Editing an antibody Fv against Rhodococcus emfourin

Target, the protealysin inhibitor emfourin: MKVSLGVHGGLAAALAVGRPPLCIDTDDLDDAAAAELGRLVDAAAGSAARASADAEPRPDETNYEITIDRQDRSTVIAATDTTAGDDFIRLRDWISAHGSQ

Starting Fv: VH: QVQLVQSGAEVKKPGASVKVSCKASGYNFLVYEIHWVRQAPGQRPEWMGWISTYDGVSKYSQKFQDRVNLTRDTSASTVFMELINLRFEDTAIYYCIRDIHIGPWGQGTLVTVSS VL: EIVLTQSPLSLPVTLGQPASISCRSSQDLVNSNGNSLLNWFQQRPGQSPRRLIYKASNRASGVPDRFSGSGSGTDFTLRISRVEAEDIGVYYCMQYLQSPETFGQGTRLEIK

Backbone model:
């Protein structure tokens, strides 16, 4: 499984211009880290499926995209600072702390 | 606490079909695919295919593509493997697996093909 | 597909002595981050496979420290420093660099 975090818009995105997205491949993780990422992905993807229609982002707001690649299937979940639920925030923060590139 | 519980052993005649169930618990069923692997007596494990529990899309090994069908019942958190036109060489233990690297593996289902 | 070749296929050992099992891959198993994507499994009689080693050299949780893995690229070794009676079974290497994941032929560990 591969996860990646893209950041767009806002001041934080302006500071990240020209940098590749942060990526994690579970094939490179130890068992404990892979299990934690799996739990975070499970929660964020489940929450995103239930909540996806309710808010419009502001044009100047930071937008986050998390891409989850498994086998030959890819899932994208997205949020802004105003629309992100707790499960999304925990996954984003975990990728930021453990990701490379 | 993640568990995969498979249906019981089956004895079949050549030319028949078998349908093995795999019930998942302890995790979000829709987020993870399920792999199927078989192991004939004295042989290495052999990958048969996987199914996305989310949309039911499957991918099969070229060897089994014409004879295996994977389905799921999302309301029961259950995956099914059907193998048709059974042959003597299909005698094996069949496993469902959430993650081939880490597991868990199901407990296995012995399918015996005999005349 | 990636072919894994194990040697020996049958390994008689004396209790308390070391054992070594080799696995050779038809292709380099190193990914872009420098990790060799090879697992070792133990299958005791009548049981499903149990993962012992991942990423060529990392011991899985709950696996005794007498088990170790080494090697990279195409040549890998599983070592048991002191064989115990519970170690009887078949040992498989498995690659996960490419789908479908593939296994070696197995090495049957037996007590002399």
């Amino acid at each position: 499984m591969k996860v990646s975090l893209g950041v767009h818009g806002g001041l934080a995105a302006a500071l990240a211009v020209g940098r590749p997205p942060l990526c994690i491949d579970t094939d490179d993780l130890d068992d404990a880290a892979a299990a934690e990422l799996g739990r975070l992905v499970d929660a964020a993807a489940g929450s995103a499926a239930r909540a996806s229609a309710d808010a419009e982002p502001r044009p100047d707001e930071t937008n986050y995209e998390i891409t989850i690649d498994r086998q030959d299937r890819s899932t994208v979940i997205a949020a802004t600072d105003t629309t992100a639920g707790d499960d999304f925030i925990r996954l984003r923060d975990w990728i930021s702390a453990h990701g490379s590139q | 606490q993640v568990q995969l519980v498979q249906s019981g052993a089956e004895v079949k005649k050549p030319g028949a079909s078998v349908k093995v169930s795999c019930k998942a618990s302890g995790y979000n069923f829709l987020v993870y695919e399920i792999h199927w692997v078989r192991q004939a007596p004295g042989q290495r494990p052999e990958w048969m295919g996987w199914i996305s529990t989310y949309d039911g899309v499957s991918k099969y090994s070229q060897k089994f593509q014409d004879r295996v069908n994977l389905t799921r019942d999302t309301s029961a958190s259950t995956v099914f493997m059907e193998l048709i036109n059974l042959r003597f060489e299909d005698t094996a233990i069949y496993y469902c697996i959430r993650d081939i690297h880490i597991g868990p593996w199901g407990q296995g289902t012995l399918v015996t093909v005999s005349s | 597909e990636i072919v894994l070749t194990q040697s020996p296929l049958s390994l008689p050992v004396t209790l308390g002595q070391p054992a070594s099992i080799s696995c050779r891959s038809s292709q380099d198993l190193v990914n872009s981050n420098g990790n060799s994507l090879l697992n070792w499994f133990q299958q005791r009689p009548g049981q499903s496979p149990r993962r012992l080693i991942y990423k060529a050299s990392n011991r899985a949780s709950g696996v005794p420290d007498r088990f170790s893995g080494s090697g990279s690229g195409t040549d890998f070794t599983l070592r048991i420093s002191r064989v115990e009676a519970e170690d009887i079974g078949v040992y498989y290497c498995m690659q996960y660099l490419q789908s479908p994941e593939t296994f070696g032929q197995g090495t049957r560990l037996e007590i002399k």

The site had three main parts: an acidic stretch with target D27, D28, D30 and D31; a helix face with target G38, V41, D42, A45, G46 and A49; and a region of strands and loop presenting target R70, Q71 and R73. The binder's light chain (LC) lay against the acidic stretch, and its heavy chain (HC) covered the other two parts. Binder residues carry HC or LC throughout, and numbering is sequential along each chain. All structures and outcomes were computed, not measured, with changes in binding read from how a structure prediction model scored each variant's interface. Each round was built on the incumbent, the best design up to that point, and compared with it.

Round 1 combined HC N28Y in CDR-H1 with LC Y96K in CDR-L3, and the pair was predicted to improve binding. HC N28 had rested against target D42, whereas the tyrosine lay over target A45, G46 and A49, small residues that leave room for a flat ring on the helix. LC K96 formed a salt bridge to target D27, where the tyrosine had only packed. Either change was chemically plausible, and this round could not separate them. Both were carried forward.

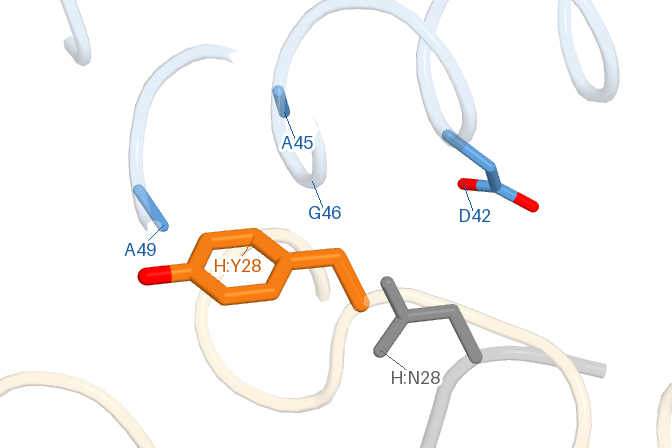
HC N28Y near target D42, A45, G46 and A49, with the old side chain in gray, the new one in orange and target residues in blue. Throughout, dashed lines are the polar contacts of just the one model drawn; the discussion ignores those that don't recur across predictions.

Round 2 tried HC Y54S in CDR-H2, which was predicted to be advantageous. The tyrosine had leaned on target R73, and the serine made no lasting contact of its own. Around it, HC D55 gained a salt bridge to target R73, HC W50 met the same arginine, and HC H35 reached target Q71, although the backbone hydrogen bond from HC V31 to target R70 was lost. Removing the ring may have let the arginine reach a better, charged partner. The edit joined the incumbent.

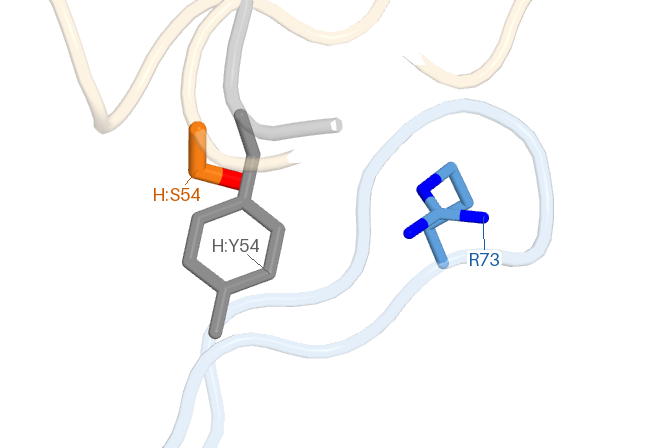
HC Y54S beside target R73.

Round 3 made the framework edit LC Y54A, predicted to be severely damaging. This tyrosine had packed against target D30 and D31 and hydrogen bonded to the backbone of the latter. With alanine, the model could not place the Fv with confidence. Losing both the ring and its hydroxyl was the likely cause, and the tyrosine stayed.

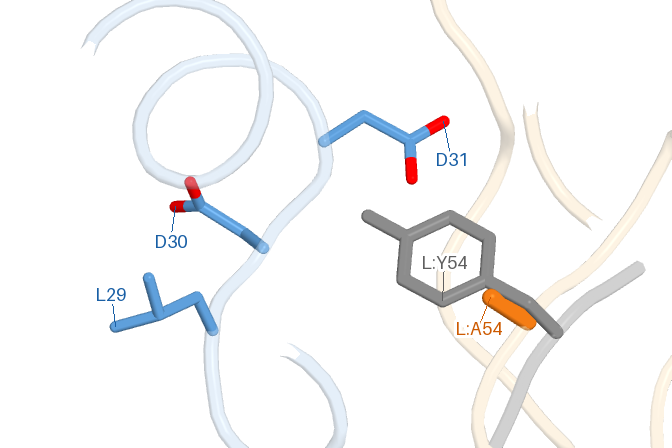
LC Y54A with target L29, D30 and D31.

In round 4, HC E33W in CDR-H1 was inferior by the score. The glutamate had touched target R70 and Q71 and formed a salt bridge with that arginine. Tryptophan covered both residues and target R73 as well, but could not supply the charge. Other contacts shifted, with HC Y28 trading target A49 for D42 and HC W50 leaving target R73. The added surface apparently did not repay the lost ion pair and the rearrangement, and the edit was dropped.

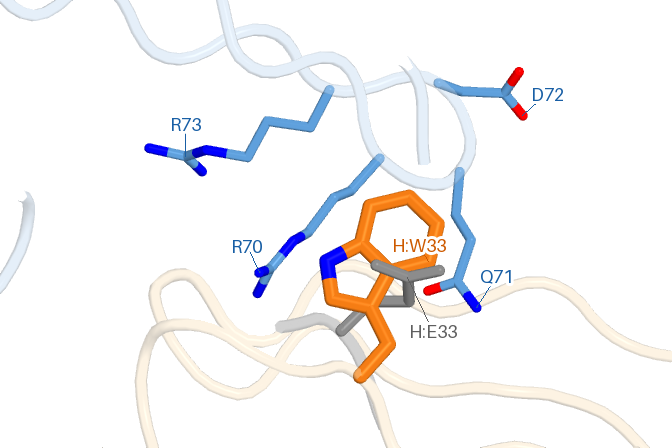
HC E33W among target R70, Q71, D72 and R73.

Round 5 tested LC L37I in CDR-L1, and it was predicted to impair binding. Leucine and isoleucine both sat against target D27, so the contacts did not explain the difference. Branching closer to the backbone may have fitted the loop less well. Leucine was retained.

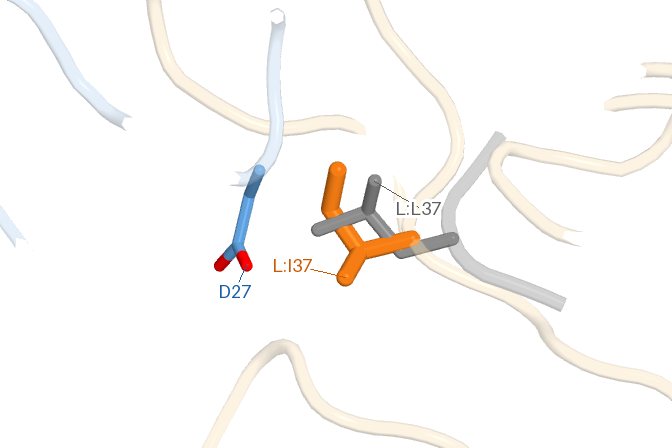
LC L37I next to target D27.

Round 6 paired HC D99G in CDR-H3 with LC L37F, and the variant was far inferior by the score. HC D99 had been just within reach of target R70, and LC L37 had lain against target D27. No reliable complex emerged for comparison. Glycine removed an acid near an arginine and may have loosened the loop, while phenylalanine may have crowded the acidic stretch. Neither edit could be blamed alone, and neither was kept.

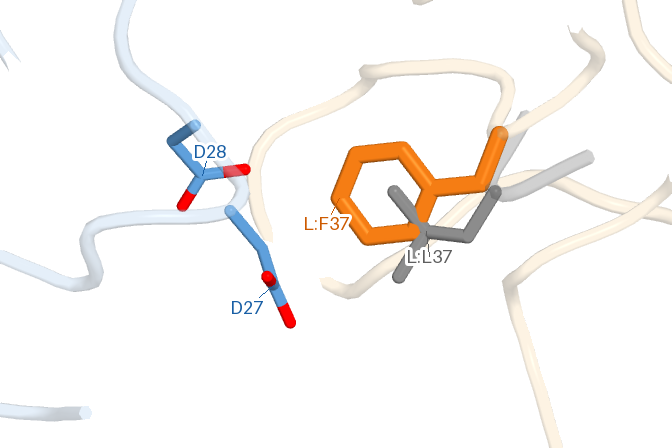
LC L37F with target D27 and D28.

Round 7 introduced HC I102H in CDR-H3, which was predicted to be tolerated, with essentially no change. Isoleucine had grazed target D31, and histidine brushed target D31 and A34 just as lightly. Such marginal contact probably left little to gain or lose from this swap. The incumbent kept its isoleucine.

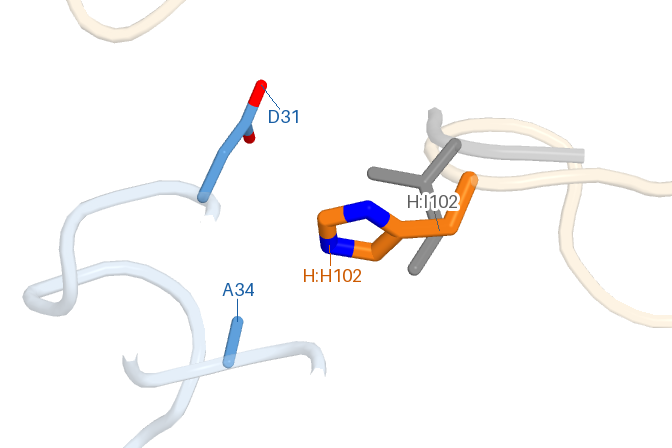
HC I102H near target D31 and A34.

Round 8 combined LC Y54F with LC S61A in CDR-L2, and together they were predicted to impair binding. Phenylalanine preserved the packing against target D30 and D31 but, lacking the hydroxyl, lost the hydrogen bond to the target backbone. LC A61 made a backbone hydrogen bond to target D31, which the serine had only skimmed. Farther away, HC Y32 and HC R98 engaged target D42, while HC H35 and LC S99 let go of target Q71. A useful role for the hydroxyl would agree with round 3, though the second edit prevented a firm assignment. Both edits were discarded.

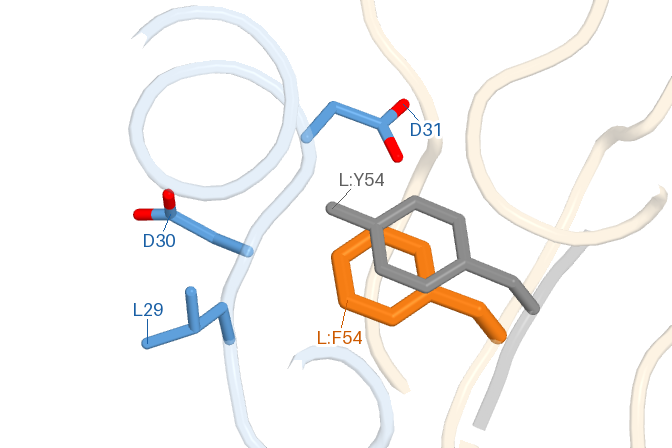
LC Y54F against target L29, D30 and D31.

In round 9, LC K55M in CDR-L2 was predicted to be damaging. Lysine had packed against target D28 and donated a hydrogen bond to its backbone. Methionine kept only the packing, and the contacts of HC H35 and LC S99 with target Q71 again disappeared. Since the two side chains are similar in size, the charged amino group seemed to be what suited this acidic surface. Lysine remained.

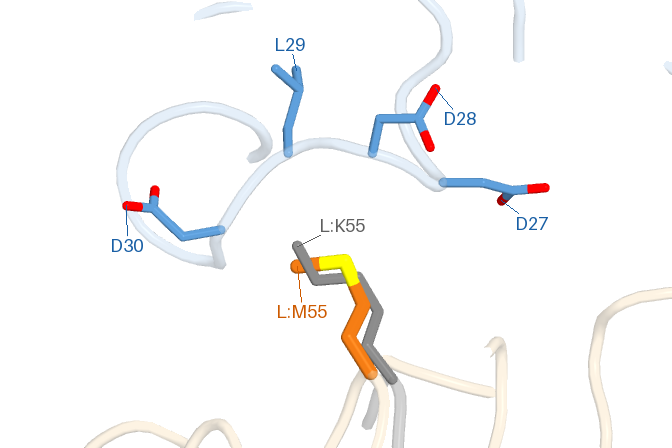
LC K55M alongside target D27, D28, L29 and D30.

Round 10 tried LC K96E, predicted to impair binding severely. The lysine had formed a salt bridge with target D27, and with glutamate there was no dependable binding pose. Repulsion between the new carboxylate and the target's cluster of aspartates was the simplest reading. The incumbent stood.

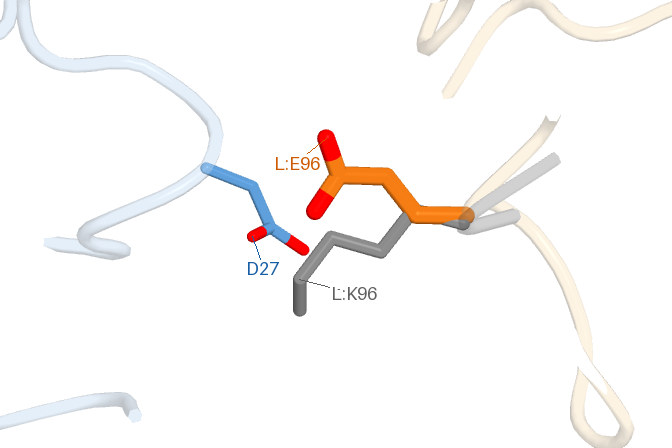
LC K96E facing target D27.

Round 11 tested HC E33H, which came out about level with the incumbent by the score. Histidine gave up the salt bridge to target R70 but hydrogen bonded to that residue's backbone and packed against target R70 and R73. LC S99 lost its hydrogen bond to target Q71. The negative charge thus appeared replaceable when another polar contact took over, something tryptophan had not provided. With no gain, glutamate stayed.

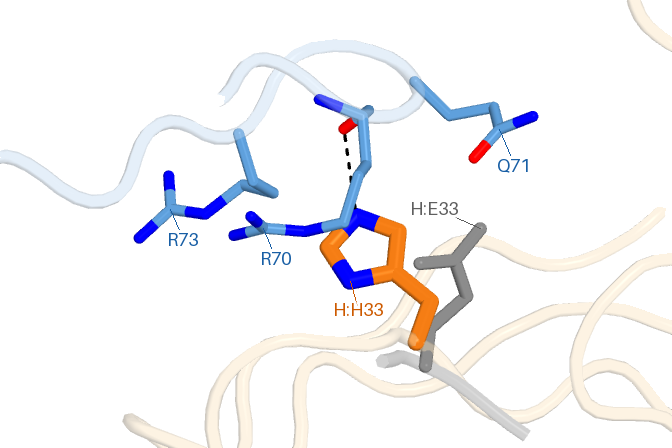
HC E33H with target R70, Q71 and R73.

Round 12 made LC K96Y, restoring the starting residue, and was predicted to be advantageous. Tyrosine kept the packing against target D27 and gave up the salt bridge, so the contacts alone did not account for the gain. The ring may have filled the space better, or the lysine may have paid too much for shedding water. In hindsight, HC N28Y had probably driven the gain in round 1, although the background had since changed by HC Y54S. The tyrosine variant became the incumbent.

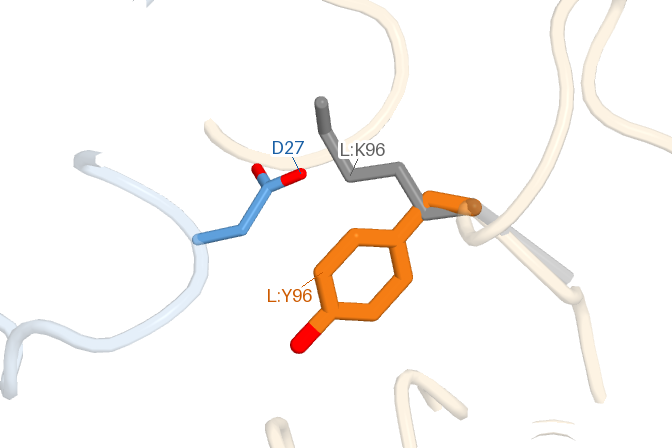
LC K96Y beside target D27.

In round 13, HC Y27R in CDR-H1 was far inferior by the score. The tyrosine had made only glancing contact with target D42, yet the arginine variant could not be positioned reliably, despite that nearby acid. So slight a contact did not explain the loss. An aromatic residue here often supports the fold of CDR-H1, so the damage may have been within the antibody. The edit was rejected.

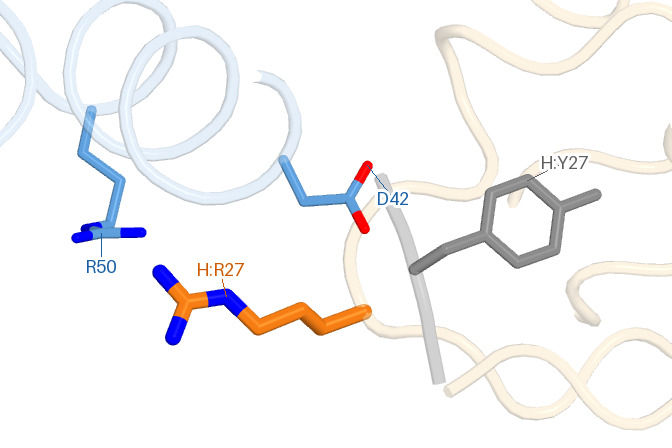
HC Y27R laid onto the earlier design's pose, with target D42 and R50.

Round 14 introduced HC E33P, predicted to be highly damaging. Glutamate had paired with target R70 and touched target Q71, while the proline variant gave no trustworthy complex. Proline could offer neither the salt bridge of glutamate nor the side-chain hydrogen bonding of histidine, and its constrained backbone may also have distorted the loop. It was not carried forward.

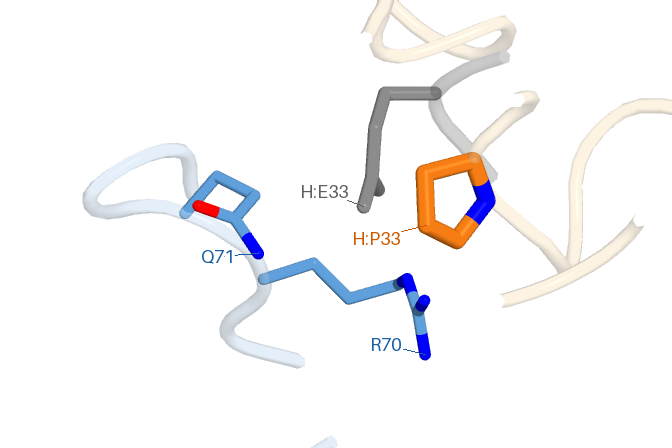
HC E33P superimposed on the earlier design's pose, near target R70 and Q71.

Round 15 tried HC Y28D, which was predicted to impair binding greatly. The ring's contacts with target A45, G46 and A49 gave way to a salt bridge with target R50. HC K59 also gained a salt bridge, to target D72, but HC E33 lost its pairing with target R70 and its packing against target Q71. The new ion pairs apparently could not make up for uncovering the helix and disturbing those contacts. Tyrosine was retained.

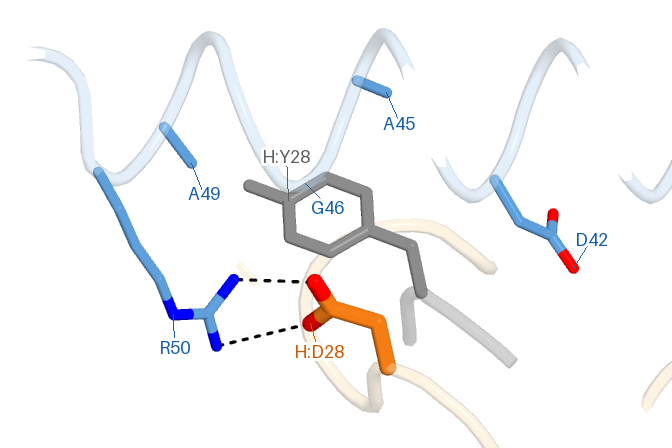
HC Y28D with target D42, A45, G46, A49 and R50.

In round 16, HC V31I in CDR-H1 was superior by the score. Valine had sat loosely among target V41, A45, I68 and R70. Isoleucine, larger by one carbon, made firm contact with target A45, and HC E33 gained a hydrogen bond to target Q71. The extra reach probably closed a small gap over a largely nonpolar patch, next to the surface covered by HC Y28. The edit entered the incumbent.

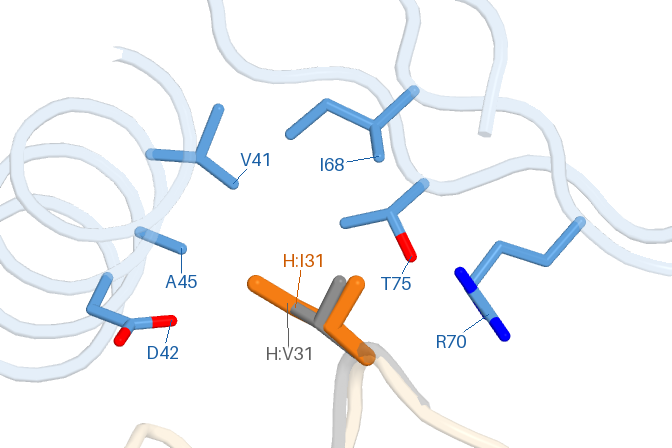
HC V31I among target V41, D42, A45, I68, R70 and T75.

Round 17 paired HC H101F in CDR-H3 with LC N35Q in CDR-L1, a combination predicted to be severely damaging. The histidine had lightly touched target D27, and the asparagine had hydrogen bonded to target D28. The model found no convincing arrangement for the variant. Phenylalanine may have been too nonpolar beside an aspartate, or glutamine too long to keep the hydrogen bond, but their effects were not separated. The incumbent was unchanged.

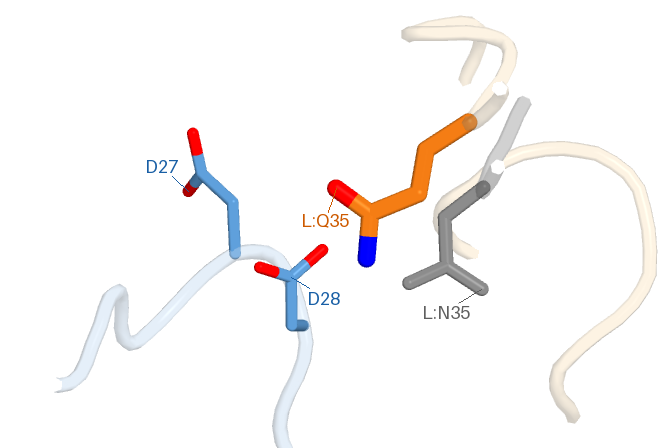
LC N35Q placed on the earlier design's pose, with target D27 and D28.

Round 18 combined HC Y28N with HC E33S, and the result was far inferior by the score. The tyrosine had covered target A45, G46 and A49, and the glutamate had bonded to target R70 and Q71. With both shortened, the placement of the Fv became uncertain. The HC had plausibly lost its hold on two parts of the site at once, though each edit's share was unknown. Both were dropped.

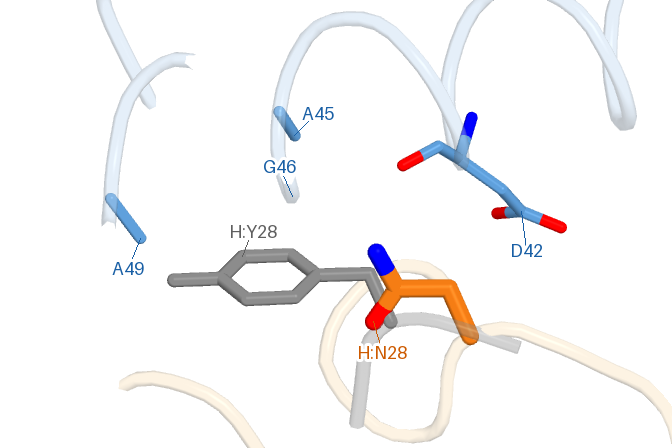
HC Y28N overlaid on the earlier design's pose, near target D42, A45, G46 and A49.

The best design overall was the incumbent from round 16. It carried HC N28Y, HC V31I and HC Y54S, with the LC back at its starting sequence. It was far superior to the start by the score, and its interface was predicted with confidence.

Final Fv: VH: QVQLVQSGAEVKKPGASVKVSCKASGYYFLIYEIHWVRQAPGQRPEWMGWISTSDGVSKYSQKFQDRVNLTRDTSASTVFMELINLRFEDTAIYYCIRDIHIGPWGQGTLVTVSS VL: EIVLTQSPLSLPVTLGQPASISCRSSQDLVNSNGNSLLNWFQQRPGQSPRRLIYKASNRASGVPDRFSGSGSGTDFTLRISRVEAEDIGVYYCMQYLQSPETFGQGTRLEIK

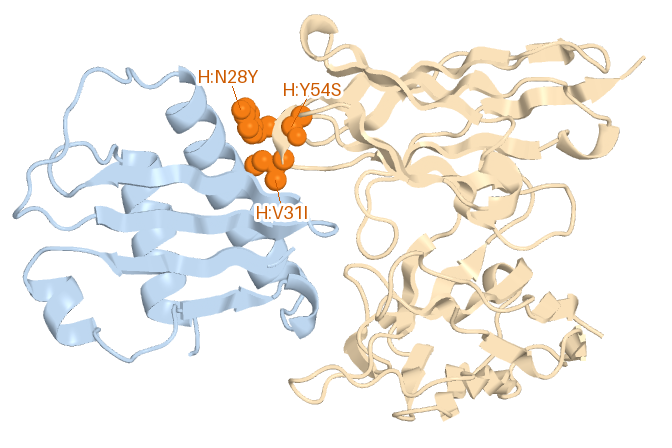
The whole final complex, with the target in pale blue, the binder in pale orange and side chains that differ from the start as orange spheres.

On the target helix, the predictions favored close nonpolar cover: an aromatic ring at HC 28 over target A45, G46 and A49, and isoleucine at HC 31 beside it. At the target's arginines they favored acidic or hydrogen-bonding partners. HC E33 and HC D99 paired with target R70, with histidine an acceptable substitute at HC 33, and a small serine at HC 54 appeared to let HC D55 reach target R73.

On the acidic stretch, the predictions favored hydrogen-bond donors backed by well-fitted packing. LC N31, LC N33, LC N35 and LC K55 bonded to target D28, framework residues LC R51 and LC Y54 held target D31, and LC L37 and LC Y96 lay against target D27, where tyrosine was preferred even to a salt-bridging lysine. The changes they counted against were an acid at LC 96 or HC 28, removal of the LC Y54 side chain or the LC K55 amino group, reshaping of LC L37, tryptophan or proline at HC 33, and arginine in place of HC Y27. Across this site, they favored a side chain that fitted the surface over one that merely added a salt bridge.